# Antibody replacements on an Acinetobacter UPF0102 protein, one candidate at a time

The surface this antibody covers is mixed: a strand rich in aromatic side chains, flanked by helical stretches, with an exposed arginine and an exposed glutamate adding charge. It belongs to UPF0102 protein SAMN05421733_105105 from Acinetobacter.

Nothing here has been tested at the bench; the structures and every effect on binding come from computation.

Target sequence: MAHQNRLGQWAEVVAIEQLQQTGFSILYQNYFSRYGEIDIVALKDDLIVFTEVKARSNTAYGKSVDALGERKQAKIIKTAEYFIMQHMHYADYDFRFDAICIDLKHVIAKNTQPDFSKVAYDLTWIENAFTLS

Starting antibody, heavy then light variable domain: VH: EVQLQESGPSLVKPSQTLSLTCSVTGDSVTRGSLSWIRKFPGNKLEYMGYIFGDGSTFYHPSLKSRISITRDTSKNQYYLQLNSVTTEDTATYYCARDQARYWGQGTSVTVSS VL: DIVLTQSPATLSVTPGDSVSLSCRASQSIRDFLHWYQQKSHESPRLLIKYTDSLESGIPSRFSGSGSGTDFTLSINSVETEDFGMYFCQQFIGYTMTFGGGTKLEIK

Predicted complex (target, then binder):
Amino acid sequence: MAHQNRLGQWAEVVAIEQLQQTGFSILYQNYFSRYGEIDIVALKDDLIVFTEVKARSNTAYGKSVDALGERKQAKIIKTAEYFIMQHMHYADYDFRFDAICIDLKHVIAKNTQPDFSKVAYDLTWIENAFTLS
Amino acid sequence: EVQLQESGPSLVKPSQTLSLTCSVTGDSVTRGSLSWIRKFPGNKLEYMGYIFGDGSTFYHPSLKSRISITRDTSKNQYYLQLNSVTTEDTATYYCARDQARYWGQGTSVTVSS
Amino acid sequence: DIVLTQSPATLSVTPGDSVSLSCRASQSIRDFLHWYQQKSHESPRLLIKYTDSLESGIPSRFSGSGSGTDFTLSINSVETEDFGMYFCQQFIGYTMTFGGGTKLEIK
């Protein structure tokens, strides 16, 4: 529980840094609506990207790049709609839904307090991880 | 967890400029949006304005001529300037983040000669 | 500005009572309303998001309802730690406003 919360928080920082290095400004972290939350809302030029961050500490099976479930996608879409309603000056911008997936390359012992900044990881940025259909 | 800390003078004289700093810390440090909100004696809350992650600002119209919100992203600090203060500006000042989910502890400012 | 009118201004109750606090908007704000609690010498704490969505870590005895212009915060079986100020806040658009607050106090 506490170990996974720290992993997720660290992964969001890593994702933010990657977005900023690519030229995005971060509008919100953990933007919420009544339906759920979007991990990161980022802006570059006329493009707003709603980003979901996934992290795994074990590489034995599937990667964190696995597709988001339909229920999670629906919550993200509804939350994005609330963002647009509250920020109408972005209504004519392009919108995209991305995922940033972070997979640690080593198994992290449950009883340690690891410094994630020293652990090797793979970062996969999936543009258009899902679309409105 | 995001943590916010306001700092600045507790006493300011009328006609002077009030300057406050909000320092943002925590494992999830971001350069996102930040709001300034104040609470007057008598428990009235006023939303003063905010700065977006792209540096754009929005101010409450009643304050637009006197307020400035700025930031230093290298220090993860945000600043409030309120010019030409009067005793009516006596309040507790808060910074807030993530749609006002996270609030600082507040700093009391008295405007008095 | 959109005016939020909270009533009553003060509500005196005994622990264990169930109470309702009212917030009325001068025009429709749909469901764009948050509820905050502020205890003495503390910062405001978000309780309810978007009219009826309970914030993580807030006890289930708190609930919200309403839409448009009429909104209610309910506390089922008030506990001693619940006494303090309660504010509603609207955020439909860029100029956000707060209600005048309701003080919940021990009878």

Numbering runs sequentially along each chain, so it differs from the usual antibody schemes. Binder residues are always labelled heavy or light; the others belong to the target.

In the starting model, the heavy chain reaches Gln20, Leu27, Tyr28, Phe32 and Glu37, while the light chain gathers around Phe32, Arg34, Tyr82, Gln86 and His89. Each candidate below is built on the current lead and compared with it.

## 1. Heavy p.Phe52His

Heavy Phe52, in CDR-H2, packs against Tyr28 and His87. The replacement swaps a greasy ring for a smaller, more polar one.

This candidate is predicted to bind better and becomes the current lead. Heavy His52 keeps its packing on Tyr28 but gives up His87, while heavy Ser33 now packs on Tyr28 and heavy Phe58 on His89. A smaller ring probably suits this spot, with neighbors making up the lost contact.

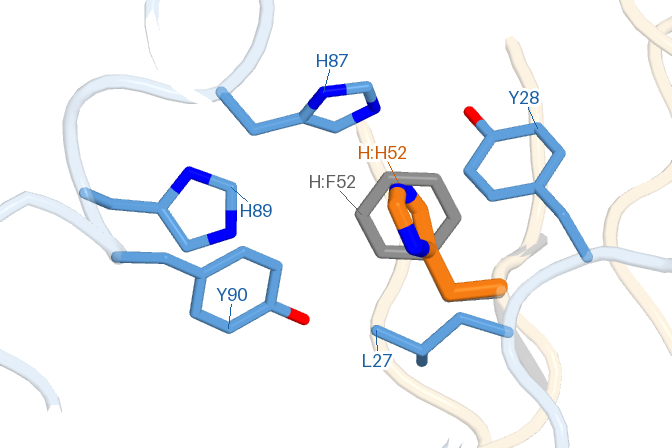
Close-up of heavy p.Phe52His near target Leu27, Tyr28, His87, His89 and Tyr90, with the old side chain gray, the new one orange and the target blue. Throughout, dashed lines are the polar contacts of just the one model drawn; the discussion ignores those that don't recur across predictions.

## 2. Heavy p.Arg31Glu with light p.Asp31Glu

Heavy Arg31, in CDR-H1, only grazes Gln20, Ile26 and Gln29. Light Asp31, in CDR-L1, does more: a salt bridge with Arg34, plus a hydrogen bond and packing on Tyr82.

The pair is disfavored by the calculation, so the current lead stays. The model finds no reliable placement for either glutamate. The heavy change reverses a charge while the light one only lengthens an acid, but the two effects cannot be separated.

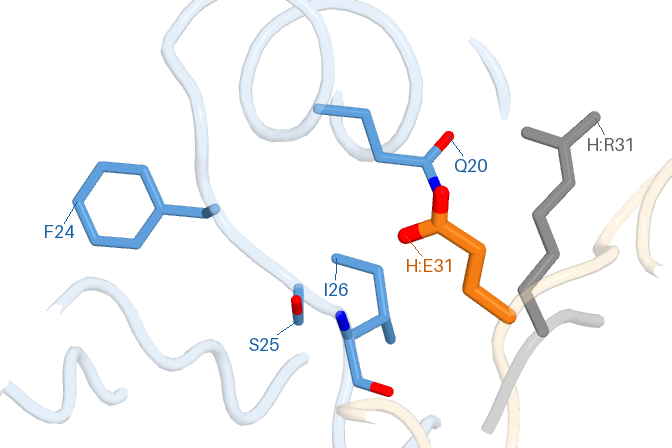
Close-up of heavy p.Arg31Glu, laid onto the earlier design's pose, with target Gln20, Phe24, Ser25 and Ile26.

## 3. Heavy p.Gly32Phe with light p.Phe32Tyr

Heavy Gly32 sits in CDR-H1 and lightly brushes Ile26 and Leu27. Light Phe32, in CDR-L1, packs on Tyr82, Met85 and Gln86.

Predicted binding is sharply reduced, and the current lead is kept. Neither new side chain settles into a dependable position. One replacement adds great bulk where there was none and the other adds a polar group to a packed ring; either could be the cause.

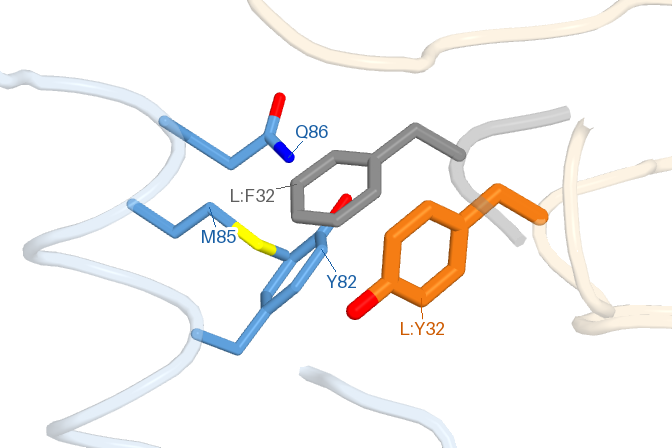
Close-up of light p.Phe32Tyr with target Tyr82, Met85 and Gln86.

## 4. Light p.Phe91Asn

Light Phe91, in CDR-L3, packs on Gln86, and its backbone also hydrogen-bonds to that residue. Asparagine is smaller and polar.

By the model, this candidate is less likely to bind, and the lead does not change. No trustworthy contacts can be read for light Asn91. Losing the broad aromatic face is the likely cost.

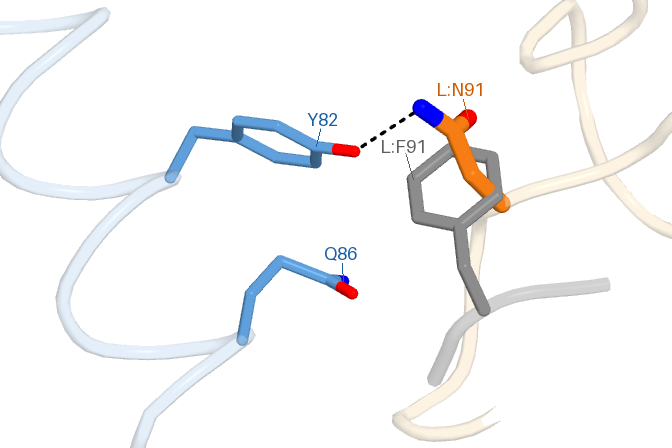
Close-up of light p.Phe91Asn with target Tyr82 and Gln86.

## 5. Heavy p.Ser33Gly with light p.Phe32Tyr and light p.Asp52Asn

Heavy Ser33 pairs backbone to backbone with Leu27, adds a side-chain hydrogen bond to that residue's backbone, and packs on Tyr28. Light Phe32 packs on Tyr82, Met85 and Gln86, and light Asp52, in CDR-L2, forms a salt bridge with Arg34.

The modelled interaction gets much weaker; the current lead survives. All three new residues lack a clear pose. Asparagine carries no charge to pair with Arg34, which may contribute, but the blame is shared among three changes.

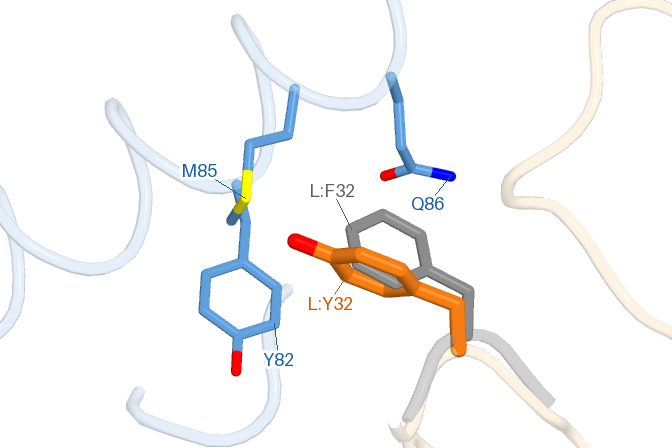
Close-up of light p.Phe32Tyr, laid onto the earlier design's pose, with target Tyr82, Met85 and Gln86.

## 6. Heavy p.Gln99Leu with heavy p.Arg101Asn

Both positions are in CDR-H3. Heavy Gln99 packs on Tyr31 and Phe32 and hydrogen-bonds to the backbone of Phe32; heavy Arg101 packs on Phe32 and forms a salt bridge with Glu37.

This double replacement is strongly disfavored by the calculation, so it is dropped. Neither new residue is placed with confidence. Leucine cannot hydrogen-bond through its side chain and asparagine cannot supply a positive charge, so both losses plausibly matter.

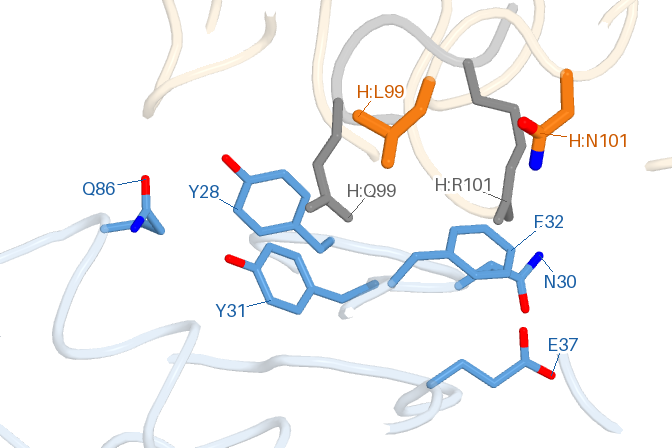
Close-up of heavy p.Gln99Leu and heavy p.Arg101Asn with target Tyr28, Asn30, Tyr31, Phe32, Glu37 and Gln86.

## 7. Heavy p.Gly53Phe

Heavy Gly53, in CDR-H2, has only glancing contact with Ser25, Ile26 and Leu27. Phenylalanine puts a large ring there.

The candidate is predicted to bind far worse, leaving the lead in place. The ring's position is unresolved in the model. With just one change made, the added bulk is the natural suspect.

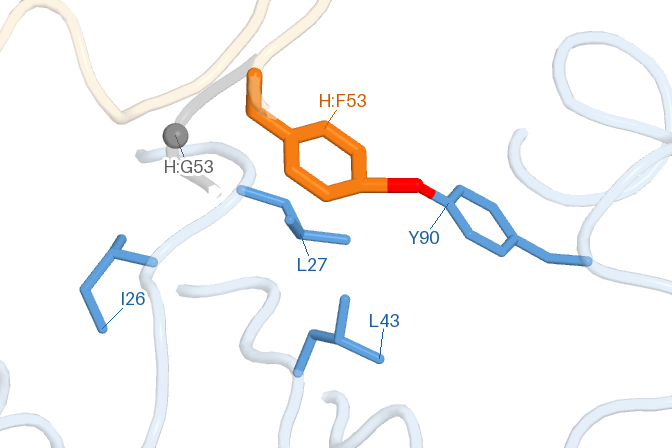
Close-up of heavy p.Gly53Phe with target Ile26, Leu27, Leu43 and Tyr90.

## 8. Heavy p.His52Tyr with heavy p.Phe58His and heavy p.Gln99Val

Heavy His52 packs on Tyr28, and heavy Phe58, also in CDR-H2, packs on His89. Heavy Gln99 again contributes packing on Tyr31 and Phe32 and a hydrogen bond to the backbone of Phe32.

A large drop in predicted binding follows, and the lead is retained. None of the three has a firm pose. Valine, like leucine before it, lacks a side chain able to hydrogen-bond, though the other two changes may be equally responsible.

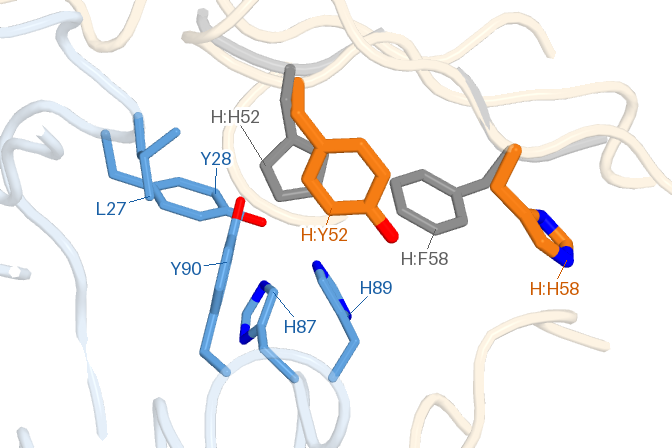
Close-up of heavy p.His52Tyr and heavy p.Phe58His, laid onto the earlier design's pose, with target Leu27, Tyr28, His87, His89 and Tyr90.

## 9. Light p.Tyr50Ile

Light Tyr50, in CDR-L2, is a hub. It packs on Phe32, Ser33, Arg34 and Tyr82, its side chain hydrogen-bonds to Gln86 and to the backbone of Phe32, and its own backbone hydrogen-bonds to Arg34.

By the model, this version is much less likely to bind, and it is not carried forward. Light Ile50 has no well-defined contacts. It is greasy but neither aromatic nor able to hydrogen-bond through its side chain, a probable loss here.

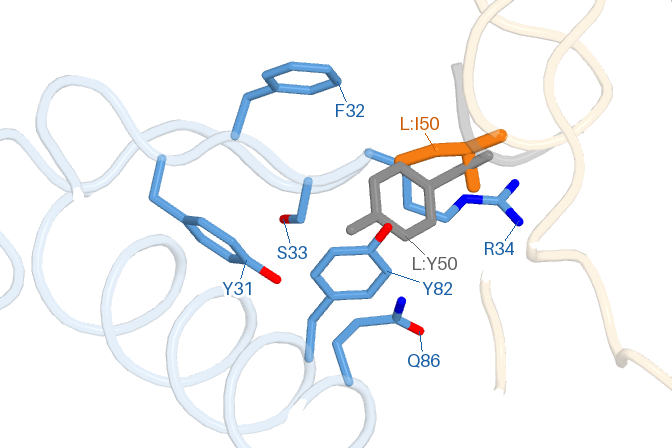
Close-up of light p.Tyr50Ile with target Tyr31, Phe32, Ser33, Arg34, Tyr82 and Gln86.

## 10. Heavy p.Val29Met with heavy p.Gly32Phe and light p.Asp31Val

Heavy Val29 and heavy Gly32 make only faint contact, the first with Val13 and Gln29, the second with Ile26 and Leu27. Light Asp31 holds its salt bridge with Arg34 and touches Tyr82.

Predicted binding is greatly reduced; the lead remains. The new side chains are all poorly placed. Valine cannot pair with Arg34's charge, a likely part of the problem but not one this trio isolates.

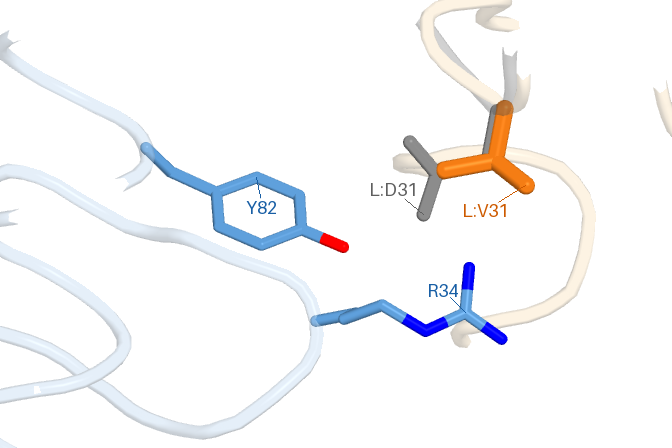
Close-up of light p.Asp31Val, laid onto the earlier design's pose, with target Arg34 and Tyr82.

## 11. Heavy p.Gly32Ala with heavy p.Phe58Lys and heavy p.Asp98Gln

Heavy Gly32 skims Ile26 and Leu27, heavy Phe58 packs on His89, and heavy Asp98, in CDR-H3, lies lightly against Gln29 and Phe32.

The calculation heavily disfavors this trio, and the current lead holds. No new contact can be read with confidence, and the contacts do not show which replacement does the harm.

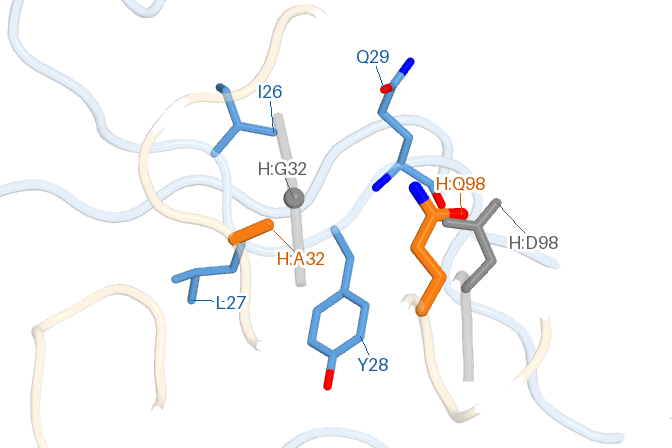
Close-up of heavy p.Asp98Gln and heavy p.Gly32Ala with target Ile26, Leu27, Tyr28 and Gln29.

## 12. Light p.Tyr50Ser

The same hub is tried with serine, which keeps a hydroxyl group but loses the ring that packs on Phe32, Ser33, Arg34 and Tyr82.

The modelled interaction again becomes much weaker, so nothing is carried over. Light Ser50 lacks a convincing placement. A hydroxyl without the bulk is apparently not enough.

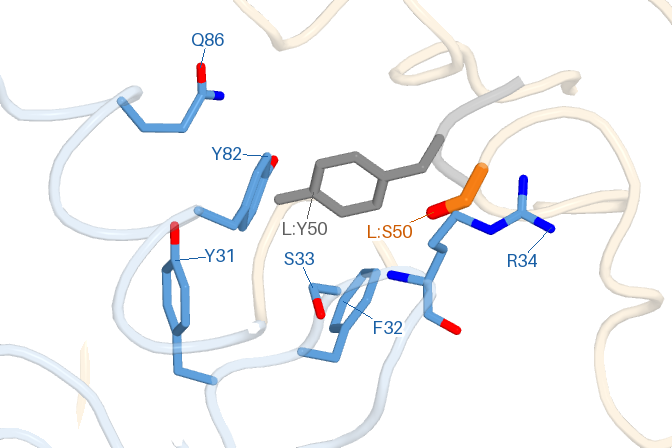
Close-up of light p.Tyr50Ser with target Tyr31, Phe32, Ser33, Arg34, Tyr82 and Gln86.

## 13. Light p.Tyr50Gln

Glutamine offers more length than serine and a polar end, but still no ring to take over light Tyr50's packing.

This one, too, is predicted to bind far worse than the lead, which stands. The model does not settle on a pose for light Gln50. Polarity and length together do not seem to replace the packing.

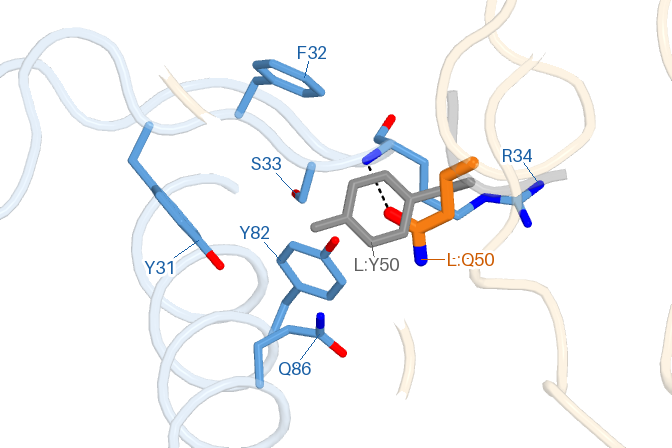
Close-up of light p.Tyr50Gln with target Tyr31, Phe32, Ser33, Arg34, Tyr82 and Gln86.

## 14. Heavy p.Arg31Tyr with light p.Glu55Asp and light p.Phe91Trp

Heavy Arg31 grazes Gln20, Ile26 and Gln29. Light Glu55, in CDR-L2, has no steady target contact, and light Phe91 packs on Gln86 while its backbone hydrogen-bonds there.

Predicted binding is improved, and this candidate becomes the current lead. Heavy Tyr31 packs on Gln20. Light Trp91 keeps the backbone hydrogen bond, adds a side-chain one to the backbone of Gln86, and packs on both Gln86 and His87. Light Tyr50 gains packing on Gln86 and light Gly93 pairs with Met85 through backbones, while light His34 loses its packing on Phe32. Light Asp55 still touches nothing steadily. The larger aromatic surface may help, but the gain belongs to the set.

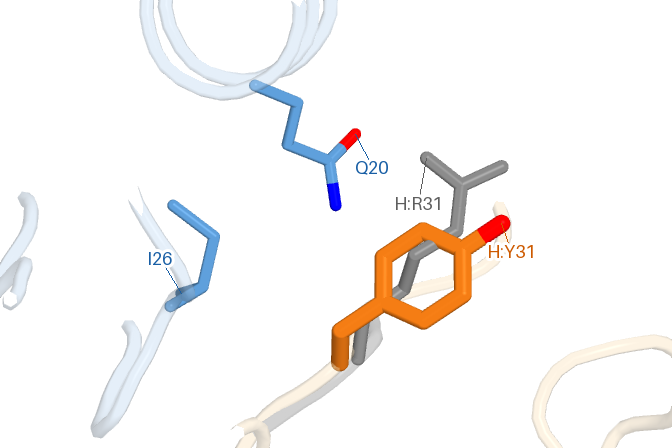
Close-up of heavy p.Arg31Tyr with target Gln20 and Ile26.

## 15. Heavy p.Ser33Leu with heavy p.Arg101Trp and light p.Lys49Val

Heavy Ser33 bonds with Leu27 and packs on Tyr28. Heavy Arg101 bridges to Glu37 and packs on Phe32, which light Lys49, a framework residue, also packs against.

The candidate is much less likely to bind, by the model, and the lead is unchanged. All three positions lose a clear pose. Two positive charges disappear near Glu37, a plausible but unisolated cause.

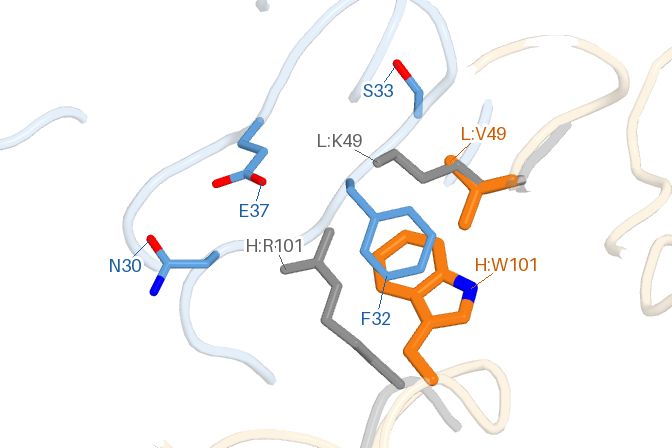
Close-up of heavy p.Arg101Trp and light p.Lys49Val, laid onto the earlier design's pose, with target Asn30, Phe32, Ser33 and Glu37.

## 16. Light p.Trp91Asn

Light Trp91 packs on Gln86 and His87 and has two hydrogen bonds with Gln86, one from its backbone and one from its side chain. Asparagine is tested here again, now against tryptophan.

It is predicted to bind worse, and the lead stays. Light Asn91 keeps a side-chain hydrogen bond to Gln86 but no packing, and light Tyr50 also stops packing on Gln86. The lost aromatic surface probably outweighs the bond that remains.

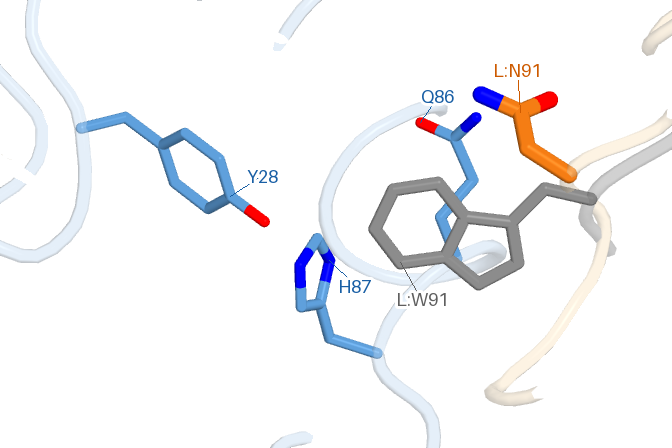
Close-up of light p.Trp91Asn with target Tyr28, Gln86 and His87.

## 17. Light p.Tyr50Pro with light p.Tyr94Asn

Light Tyr50 is still the hub described above, now also packing on Gln86. Light Tyr94, in CDR-L3, packs on Met88 and His89.

The pair is favored by the calculation and becomes the current lead. Light Pro50 still packs on Phe32, Ser33, Arg34 and Tyr82 but loses the hydrogen bonds; light Asn94 hydrogen-bonds to His89. Elsewhere, heavy Asp27 bonds to Gln29 and heavy His52 to Tyr28, while light Asp31 shifts from Tyr82 toward packing on Arg34 and light Arg30 loses Met85. Retained packing may help proline, but the contacts do not fully explain the gain or divide the credit.

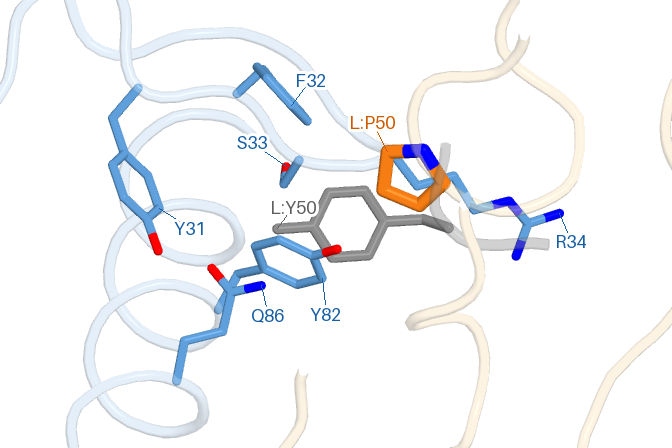
Close-up of light p.Tyr50Pro with target Tyr31, Phe32, Ser33, Arg34, Tyr82 and Gln86.

## The final design

The last candidate is the overall best, and is predicted to bind far better than the starting antibody.

Final antibody, heavy then light variable domain: VH: EVQLQESGPSLVKPSQTLSLTCSVTGDSVTYGSLSWIRKFPGNKLEYMGYIHGDGSTFYHPSLKSRISITRDTSKNQYYLQLNSVTTEDTATYYCARDQARYWGQGTSVTVSS VL: DIVLTQSPATLSVTPGDSVSLSCRASQSIRDFLHWYQQKSHESPRLLIKPTDSLDSGIPSRFSGSGSGTDFTLSINSVETEDFGMYFCQQWIGNTMTFGGGTKLEIK

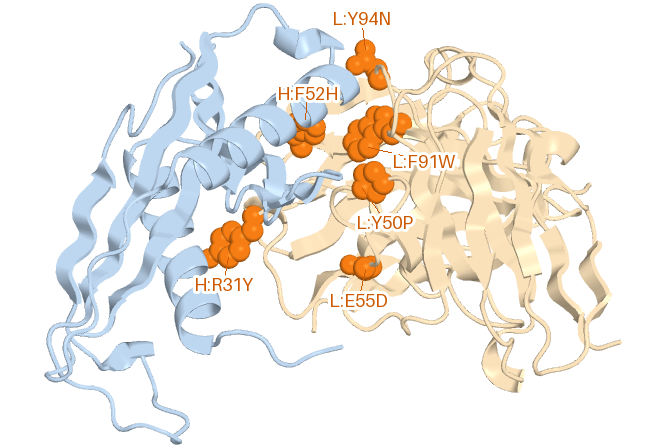
The whole final complex, with the target pale blue, the binder pale orange and the side chains that differ from the start shown as orange spheres.

## What this target wants from a binder

The predictions favor an aromatic side chain at light 91, over Gln86 and His87. This is the best-supported lesson, since asparagine loses there alone against both phenylalanine and tryptophan. At heavy 52, histidine beside Tyr28 is favored over phenylalanine; tyrosine fails there only in company.

Phe32 is the center of the patch. Keeping heavy Gln99 and heavy Arg101 looks wise, the first for its hydrogen bond to the backbone of Phe32 and the second for its charge pairing with Glu37. Every candidate that changes them falls far behind, though always with other changes. Arg34 calls for acids at light 31 and 52, with the same caveat; even glutamate at light 31 sits in a losing pair, so charge alone may not suffice.

Avoid bulk at heavy Gly53, where phenylalanine fails alone. Heavy Gly32 and light Phe32 are also best left as they are, on less certain evidence. At light 50, isoleucine, serine and glutamine each fail alone, while proline succeeds only alongside asparagine at light 94 and after tryptophan arrives at light 91. It is safer to treat that proline as part of a combination than as a general rule.